A single tyrosine sits near the end of the target, the PTS lactose/cellobiose transporter subunit IIA from Roseburia (the sequence may cover just one domain). It lies on a helical surface of mixed hydrophobic and charged residues, which an 80-residue minibinder is modelled to cover.

Target: MDHSEECMEMIANAGEAKTLALNALSLAGQGAFKEAEKVLQDSEDALNKAHAAHTKLLFCEAQEEDLKVTLLMMHAGDHLNSADTIKVLVEELIRVYKQTKKGEK

Starting binder: GKETKQERLMRIYDARERGNVRIVVELIFSVIKDIIDNSGDDSISDAAYEFEDKVMDSDDPTLEEVLKLFREFVDKIREN

Co-folded model of the target and the binder:
């Protein structure tokens, strides 16, 4: 059973989620908090797509008696974990920016 | 003995995890420095130095350890 499509969806969407989260952090550092929040929502949407692909993979795993974990699956999982971590961190850093009243607005 | 392709890729993934911790630390330090540069609050600077010292004194800290230390920093600046 070839699960590469799900893995590639995980990798692509996790990468997009990370890029968008870092863009949101940069906007927050400039004081553009409304823009940062919009971009952070786009990051969450991408992350949700990555998690949906991961859920499909887990469902396929539960149905297969002889599932072989590939290096691509491990790579995709690593990207998803990294994206989750970065998104949570960026949310915290944006909150710190807001609490110190950095930048405009 | 020769290392298999899978063993080499596992070492690459482990090195990437350590790289992720470094990126997290760099992001936190960057934001903290930005805040300090635009503040005059010595209590923020003191808390930041304490956080930095704890991270730098840790030998190969895990992500959970870094985030725990960061949370302590945030709590300290909120108290002031």
């Amino acid at each position: 059973m070839d699960h590469s499509e799900e893995c590639m969806e995980m990798i692509a969407n996790a990468g997009e989620a990370k890029t968008l989260a870092l863009n949101a952090l940069s906007l927050a550092g400039q004081g553009a908090f409304k823009e940062a929040e919009k971009v952070l929502q786009d990051s969450e949407d991408a992350l949700n797509k990555a998690h949906a692909a991961h859920t499909k993979l887990l469902f396929c795993e539960a149905q297969e008696e002889d599932l072989k974990v590939t290096l691509l699956m491990m790579h995709a999982g690593d990207h998803l974990n990294s994206a989750d971590t970065i998104k949570v961190l960026v949310e915290e850093l944006i909150r710190v920016y807001k609490q110190t009243k950095k930048g405009e607005k | 003995g020769k290392e298999t392709k899978q063993e080499r890729l596992m070492r690459i993934y482990d090195a990437r995890e350590r790289g992720n911790v470094r990126i997290v630390v760099e992001l936190i330090f960057s934001v903290i420095k930005d805040i300090i540069d635009n503040s005059g609050d010595d209590s923020i600077s003191d808390a930041a130095y304490e956080f930095e010292d704890k991270v730098m004194d840790s030998d190969d800290p895990t992500l959970e350890e870094v985030l725990k230390l960061f949370r302590e920093f945030v709590d300290k600046i909120r108290e002031n």

Nothing here is measured: the structures are predicted, and each outcome reflects how a model rates the interface.

The binder's first helix runs from target L71 and D78, across a hydrophobic patch at L89 and L93, to that tyrosine, Y97. Its third helix touches target T85 and L93. Substitutions are always in the binder, and each mutant is built from and compared with the best design so far.

## Mutant 1

Problem: R16 hydrogen-bonds to target H75 and forms a salt bridge with target D78. L63 rests on target T85, F70 rests on target L93, and R78 grazes target Q99. What do R16→N, L63→E, F70→L and R78→P do?

Solution: The set is predicted to be neutral and is dropped. The pose shifts, and N16 merely packs on target D78, while E63 hydrogen-bonds to target T85. Gains and losses may cancel.

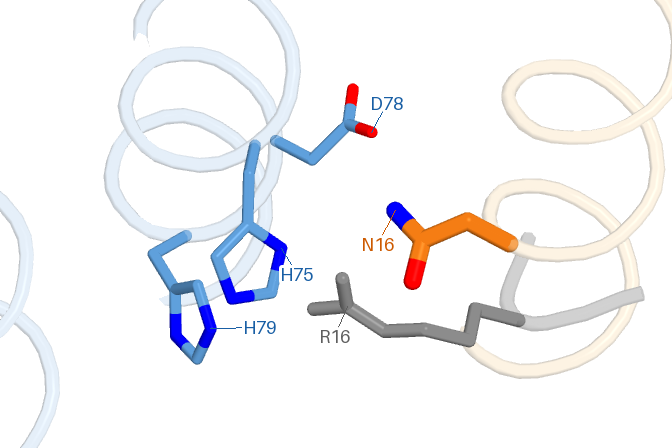
R16→N near target H75, D78 and H79, with the old side chain gray, the new one orange and target residues blue. Only one of the repeated predictions is pictured each time, with dashes for its possible hydrogen bonds; the text goes by what most predictions agree on, which may be fewer bonds.

## Mutant 2

Problem: L27 packs against target L22 and L89. Does L27→I matter?

Solution: The ranking holds, so leucine stays. I27 keeps only target L89, suggesting that either hydrophobic shape serves.

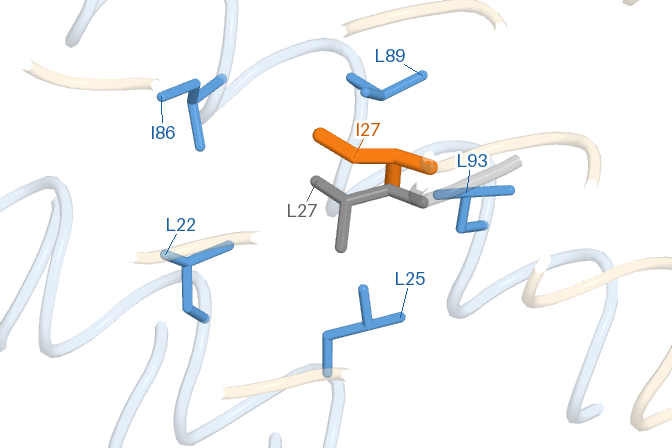
L27→I near target L22, I86 and L89.

## Mutant 3

Problem: L9, early in the first helix, touches target L71. What follows from L9→I?

Solution: The prediction barely moves, and L9 stays. I9 has no lasting contact, so the original one probably contributes little.

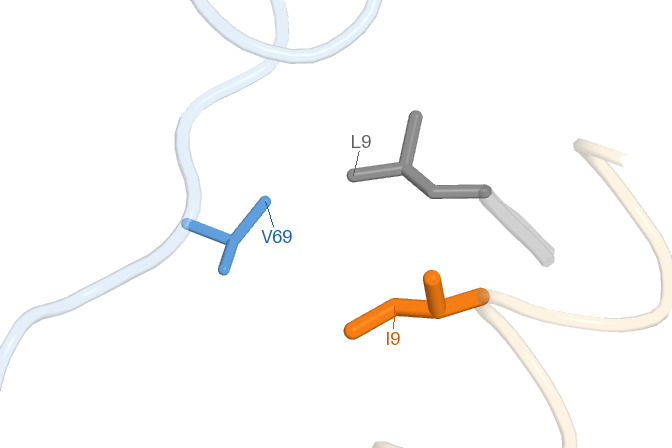
L9→I near target V69, with the old binder laid onto the new pose.

## Mutant 4

Problem: N80 ends the chain, without a consistent target contact. How does N80→Q fare?

Solution: It ranks about level and is set aside. Q80 also stays clear of the target.

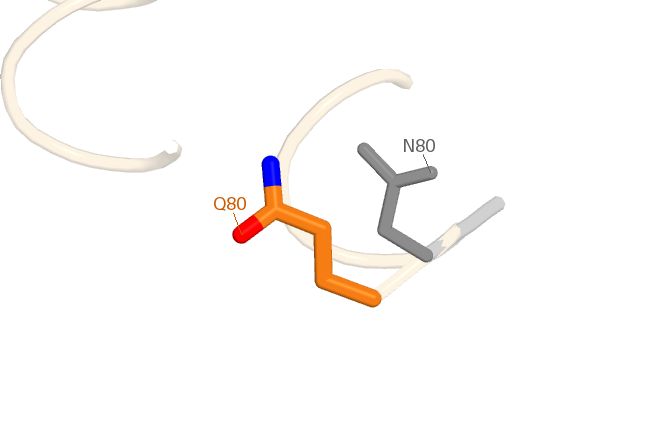
N80→Q, with no target residue close enough to draw.

## Mutant 5

Problem: In the first helix, G19 has no regular partner, N20 brushes target S82, and L27 touches target L22 and L89. What about G19→R, N20→Q and L27→I?

Solution: This mutant ranks higher, and all three are kept. Q20 brushes target D78 and S82, I27 retains the leucine's partners, and R19 finds none. Since L27→I alone was neutral, the other substitutions probably matter, but the contacts don't show how.

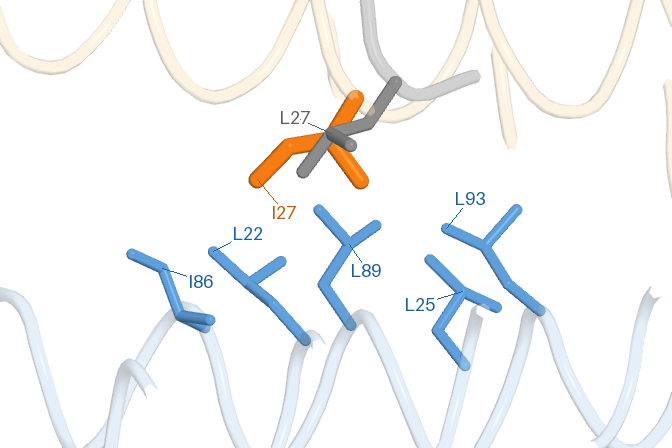
L27→I beside target L22, L25 and L89.

## Mutant 6

Problem: R16 pairs with target D78, loop residue G40 has no partner, and F70 covers target L89, E92 and L93. What do R16→Y, G40→E and F70→R bring?

Solution: The predicted effect is strongly negative, and they are discarded. Y16 trades the salt bridge for hydrogen bonds to the target backbone at D78 and S82. R70 touches only target E92. A charge may suit the leucine patch poorly, though no substitution is isolated.

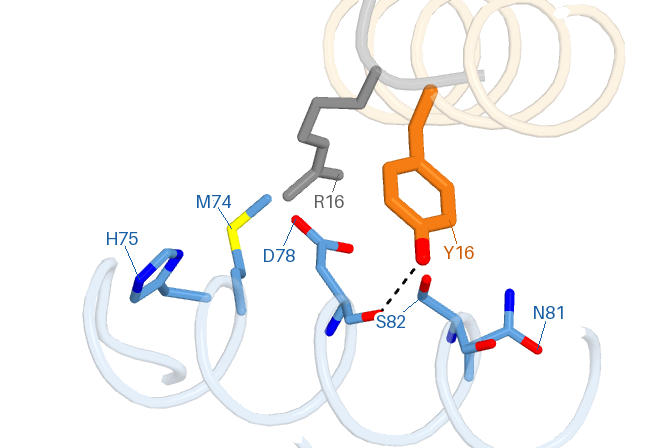
R16→Y near target H75, D78 and S82.

## Mutant 7

Problem: I23, in the first helix, only skims target I86. What does I23→E do?

Solution: It is predicted to be beneficial and is carried forward. E23 forms a salt bridge with target K18 and packs on target I86. Glutamate seems to offer both a carbon stem for the hydrophobic neighbor and a charged tip for the lysine.

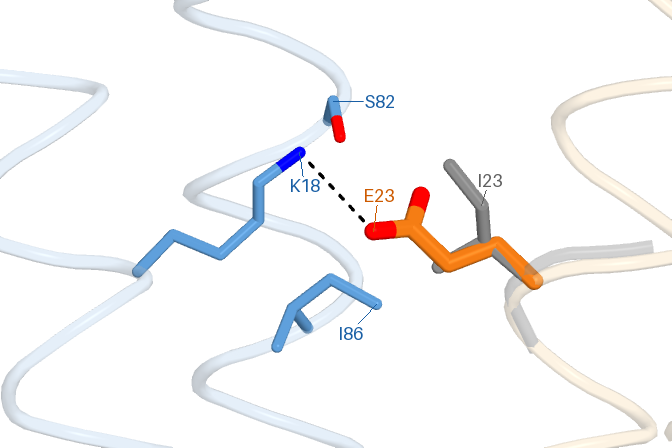
I23→E near target K18, S82 and I86.

## Mutant 8

Problem: I77, late in the third helix, rests on target V96. Does I77→L change anything?

Solution: The designs roughly tie, so I77 remains. L77 lightly touches target V96, Q99 and T100, suggesting a tolerant edge position.

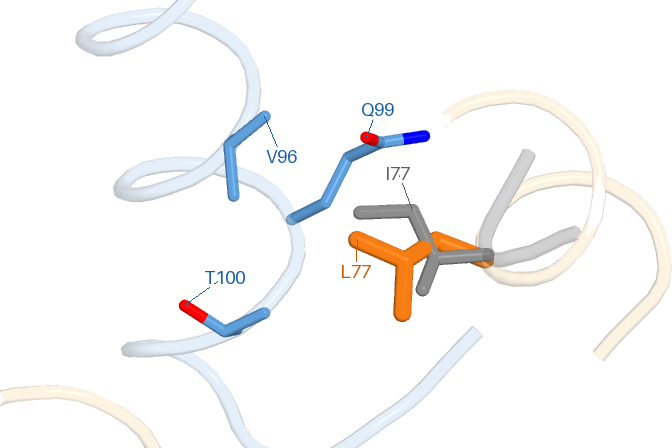
I77→L near target V96, Q99 and T100.

## Mutant 9

Problem: I28 contacts target L89, D34 packs on and hydrogen-bonds to target Y97, and I35 touches target T100. How do I28→T, D34→N and I35→F fare?

Solution: They come out far behind in the prediction and are dropped. The pose shifts: N34 moves to target L25 and S26, while F35 meets target L93, V96 and Y97. Binder E23, V24 and I27 lose packing. The bulky ring or the lost aspartate bond could be responsible.

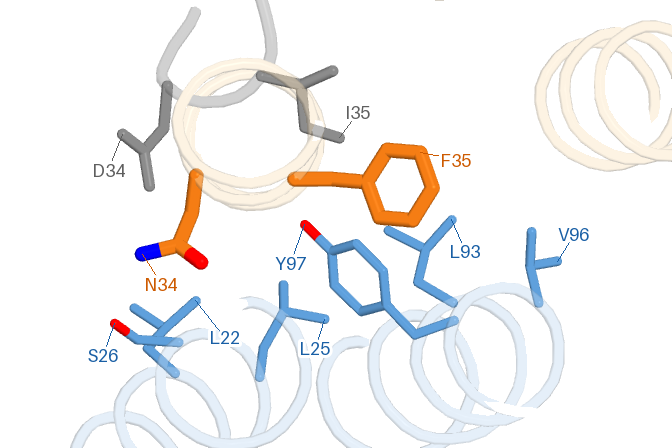
I35→F and D34→N near target L25, S26 and Y97, with the old binder laid onto the new pose.

## Mutant 10

Problem: R16 forms a salt bridge with target D78. What happens with R16→Q alone?

Solution: The mutant ranks better, and Q16 is kept. It packs on target D78, binder R19 takes over the salt bridge, and binder L9 reaches target M74. The neighboring arginines may have been competing for one aspartate.

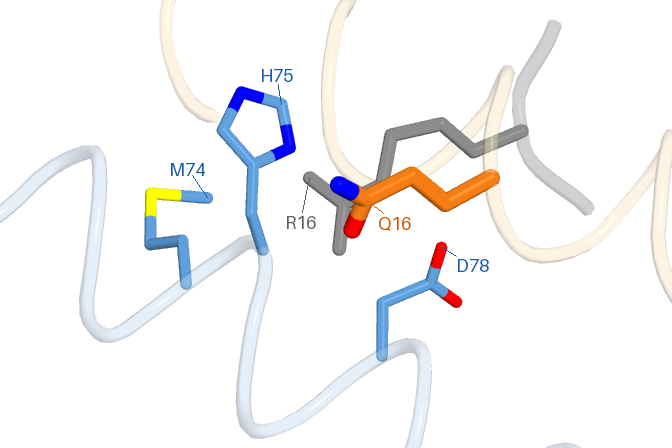
R16→Q near target M74, H75 and D78.

## Mutant 11

Problem: E23 engages target K18 and I86, I28 touches target L89, F70 spans target L89, E92 and L93, and R71 pairs with target E92. What do E23→D, I28→Y, F70→W and R71→K do?

Solution: The result ranks lower and is discarded. D23 and K71 lose the salt bridges, plausibly because they are shorter. Y28 adds target L93, while W70 keeps only that leucine. The blame cannot be divided.

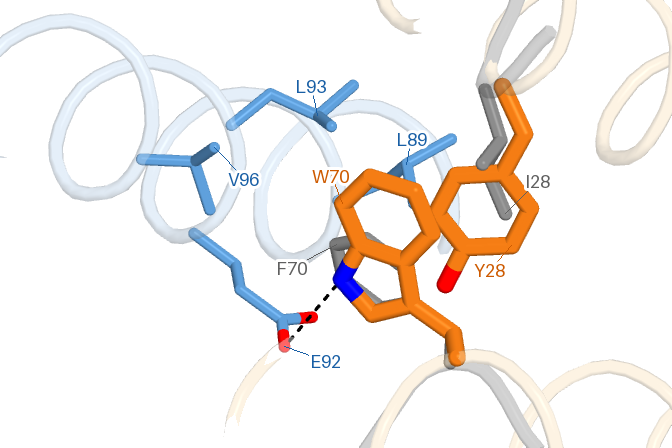
F70→W and I28→Y near target L89, E92 and L93.

## Mutant 12

Problem: V31 nestles among target L25, L93 and Y97, and D34 hydrogen-bonds to that tyrosine. What about V31→I with D34→L?

Solution: The pair ranks much worse and is dropped. The model cannot place the binder reliably. Leucine cannot make the hydrogen bond, and isoleucine may crowd the pocket, but both explanations are inferences.

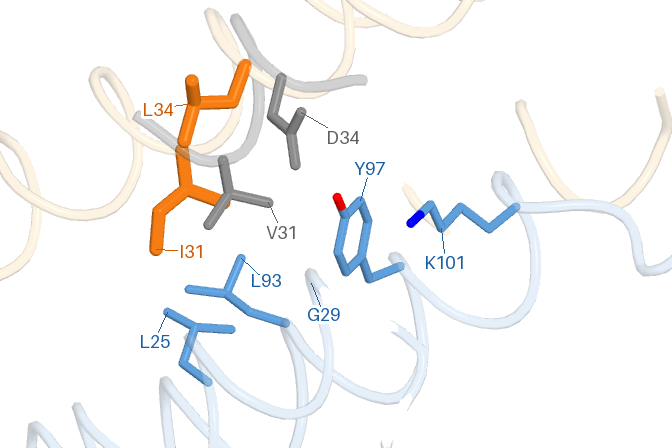
V31→I and D34→L near target L25, L93 and Y97.

## Mutant 13

Problem: I28 packs on target L89, while I36, also in the first helix, has no lasting contact. How do I28→T and I36→L fare?

Solution: The predicted effect is positive, and both are kept. T28 still touches target L89, L36 stays clear, and binder Q20 moves its hydrogen bond from target T85 to D78. These changes leave the gain largely unexplained. I28→T alone seems unlikely to account for mutant 9.

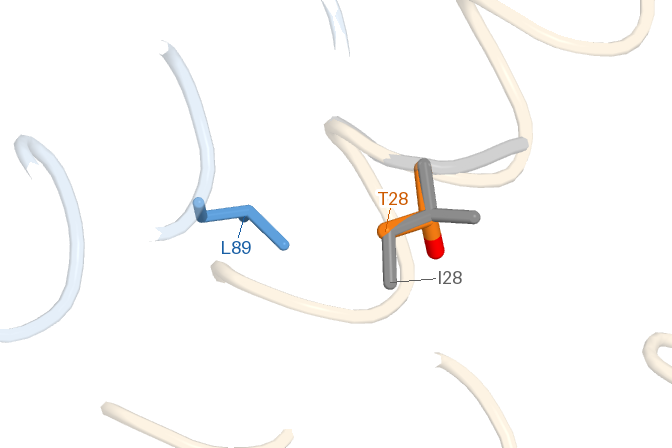
I28→T beside target L89.

## Mutant 14

Problem: R19 pairs with target D78 but also lies near the like-charged target K18. V24 packs on target L89. What do R19→Y and V24→P do?

Solution: They are predicted to be strongly deleterious and are rejected. Y19 has no partner, P24 hardly reaches target L89, and binder L9 and I12 leave target M74. Losing the salt bridge and putting proline inside a helix are both plausible costs.

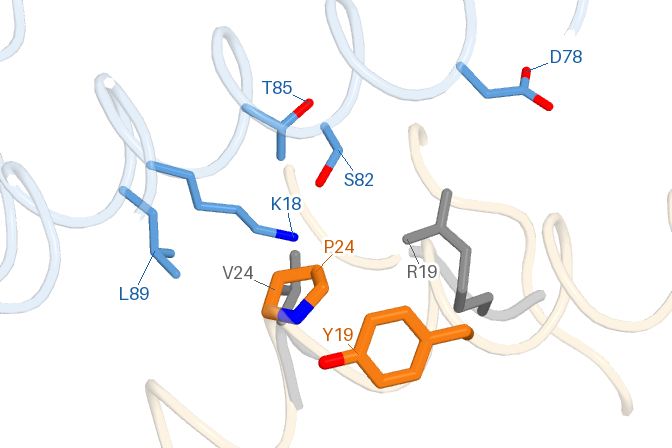
V24→P and R19→Y near target K18, D78 and L89.

## Mutant 15

Problem: G40 has no partner, F70 covers target L89, E92 and L93, R71 pairs with target E92, and R78 grazes target E92, R95 and Q99. What follows from G40→K, F70→V, R71→Y and R78→E?

Solution: This mutant comes out ahead in the prediction, and all four are kept. V70 touches target L89, Y71 lies on target V88 and E92, and E78 forms a salt bridge with target R95. Binder V74 gains target E92, R95 and V96, while K40 stays free. A smaller residue at 70 and a reversed charge at 78 may seat the third helix better, though neither is tested alone.

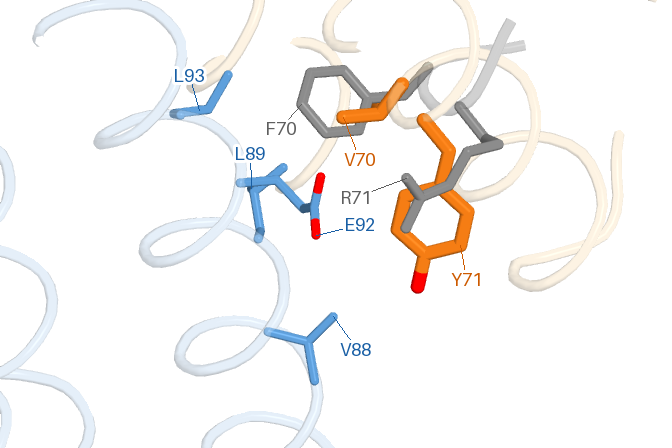
F70→V and R71→Y near target V88, L89 and E92.

## Mutant 16

Problem: Q20 hydrogen-bonds to target D78, and V74 packs on target E92, R95 and V96. What do Q20→T and V74→A bring?

Solution: The predicted effect is negligible, and neither is kept. T20 rests on target T85, and A74 loosens its contacts. A new salt bridge from binder D75 to target R95 may compensate.

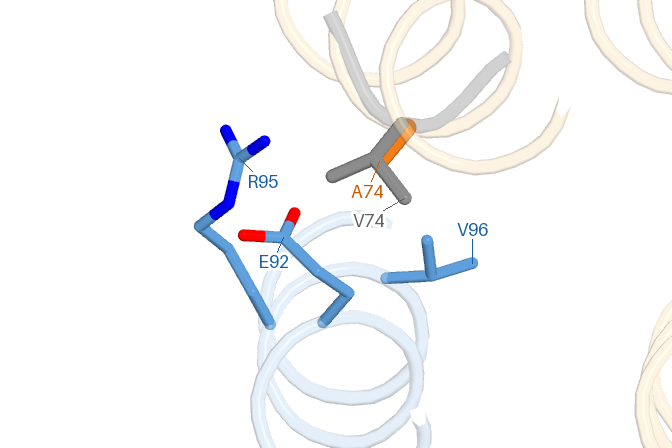
V74→A near target E92, R95 and V96.

## Mutant 17

Problem: Q20 bonds to target D78, and I44, in the second helix, touches target T100. How do Q20→L and I44→N fare?

Solution: They rank about the same and are left out. L20 packs on target N81, S82, T85 and I86, while N44 scarcely reaches target T100. Extra packing may merely offset what is lost.

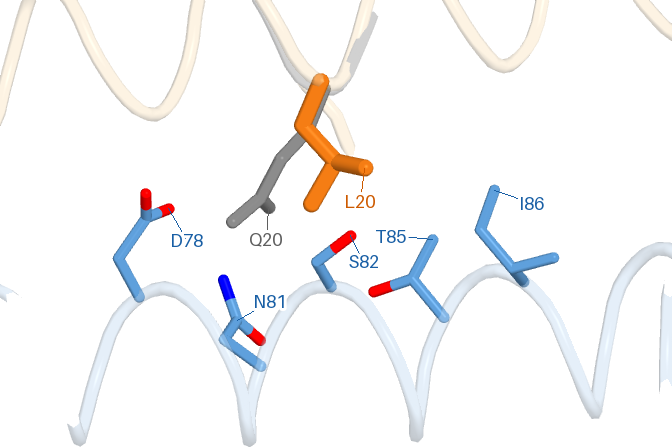
Q20→L near target N81, S82, T85 and I86.

## Mutant 18

Problem: T28 skims target L89 and L93, D34 bonds to target Y97, and E78 pairs with target R95. What do T28→V, D34→V and E78→W do?

Solution: The mutant ranks far lower and is discarded. No reliable arrangement emerges. Removing polar anchors from both helices is a likely cause.

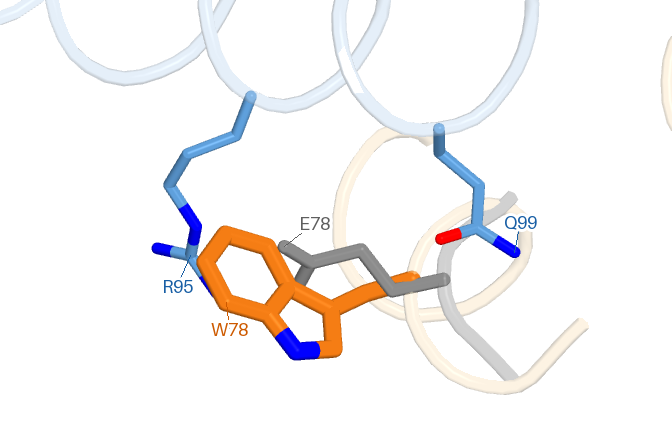
E78→W near target R95 and Q99, with the mutant laid onto the earlier design's pose.

## Mutant 19

Problem: Q16 touches target D78, I27 touches target L89, and V31 sits among target L25, L93 and Y97. What about Q16→H, I27→D and V31→I?

Solution: The predicted effect is sharply negative, and none is kept. The binder shifts: H16 leaves target D78, D27 moves to target L25, I31 loses target L93, and the packing on target M74 disappears. A charge against leucines is probably costly, and V31→I is again suspect.

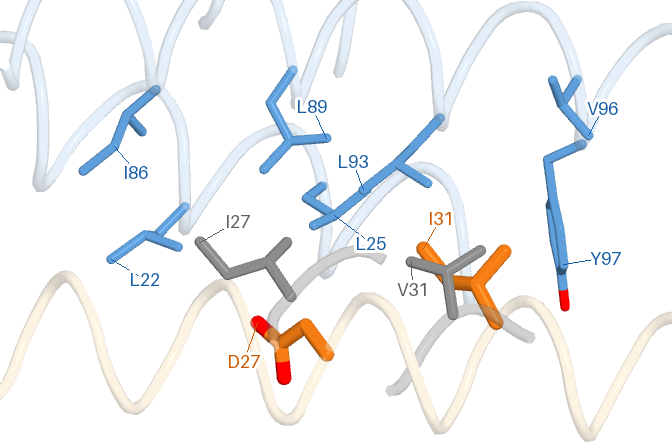
V31→I and I27→D near target L25, L89, L93 and Y97.

## What this target wants

The best design overall is mutant 15, which ranks far above the start and has a confidently predicted interface.

Final binder: GKETKQERLMRIYDAQERRQVREVVEITFSVIKDILDNSKDDSISDAAYEFEDKVMDSDDPTLEEVLKLVYEFVDKIEEN

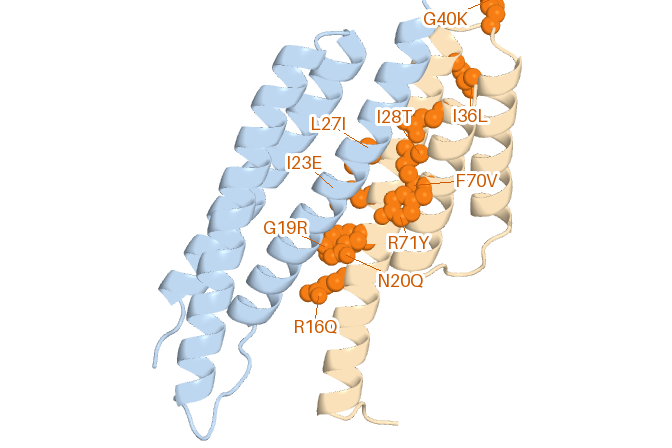
The final complex, with the target pale blue, the binder pale orange and side chains that differ from the start as orange spheres.

The predictions favor a hydrophobic center of modest side chains. Binder V24, I27 and V70 meet target L89, V31 fits among target L25, L93 and Y97, and I35, F73, V74 and I77 cover target V96. At the other end, binder L9, I12 and Y13 rest on target M74.

Around this center, they favor matched polar partners: binder E23 for target K18, R19 beside a neutral Q16 for target D78, D34 for target Y97, and E78 for target R95. Only E23 and Q16 are supported by single substitutions. Binder positions 20 and 77 appear more forgiving.

The predictions argue against replacing D34, enlarging V31, shortening E23, placing proline at 24, or putting a charge at 27 or 70. Each accompanied other substitutions in a lower-ranked mutant, so these are cautions rather than isolated effects.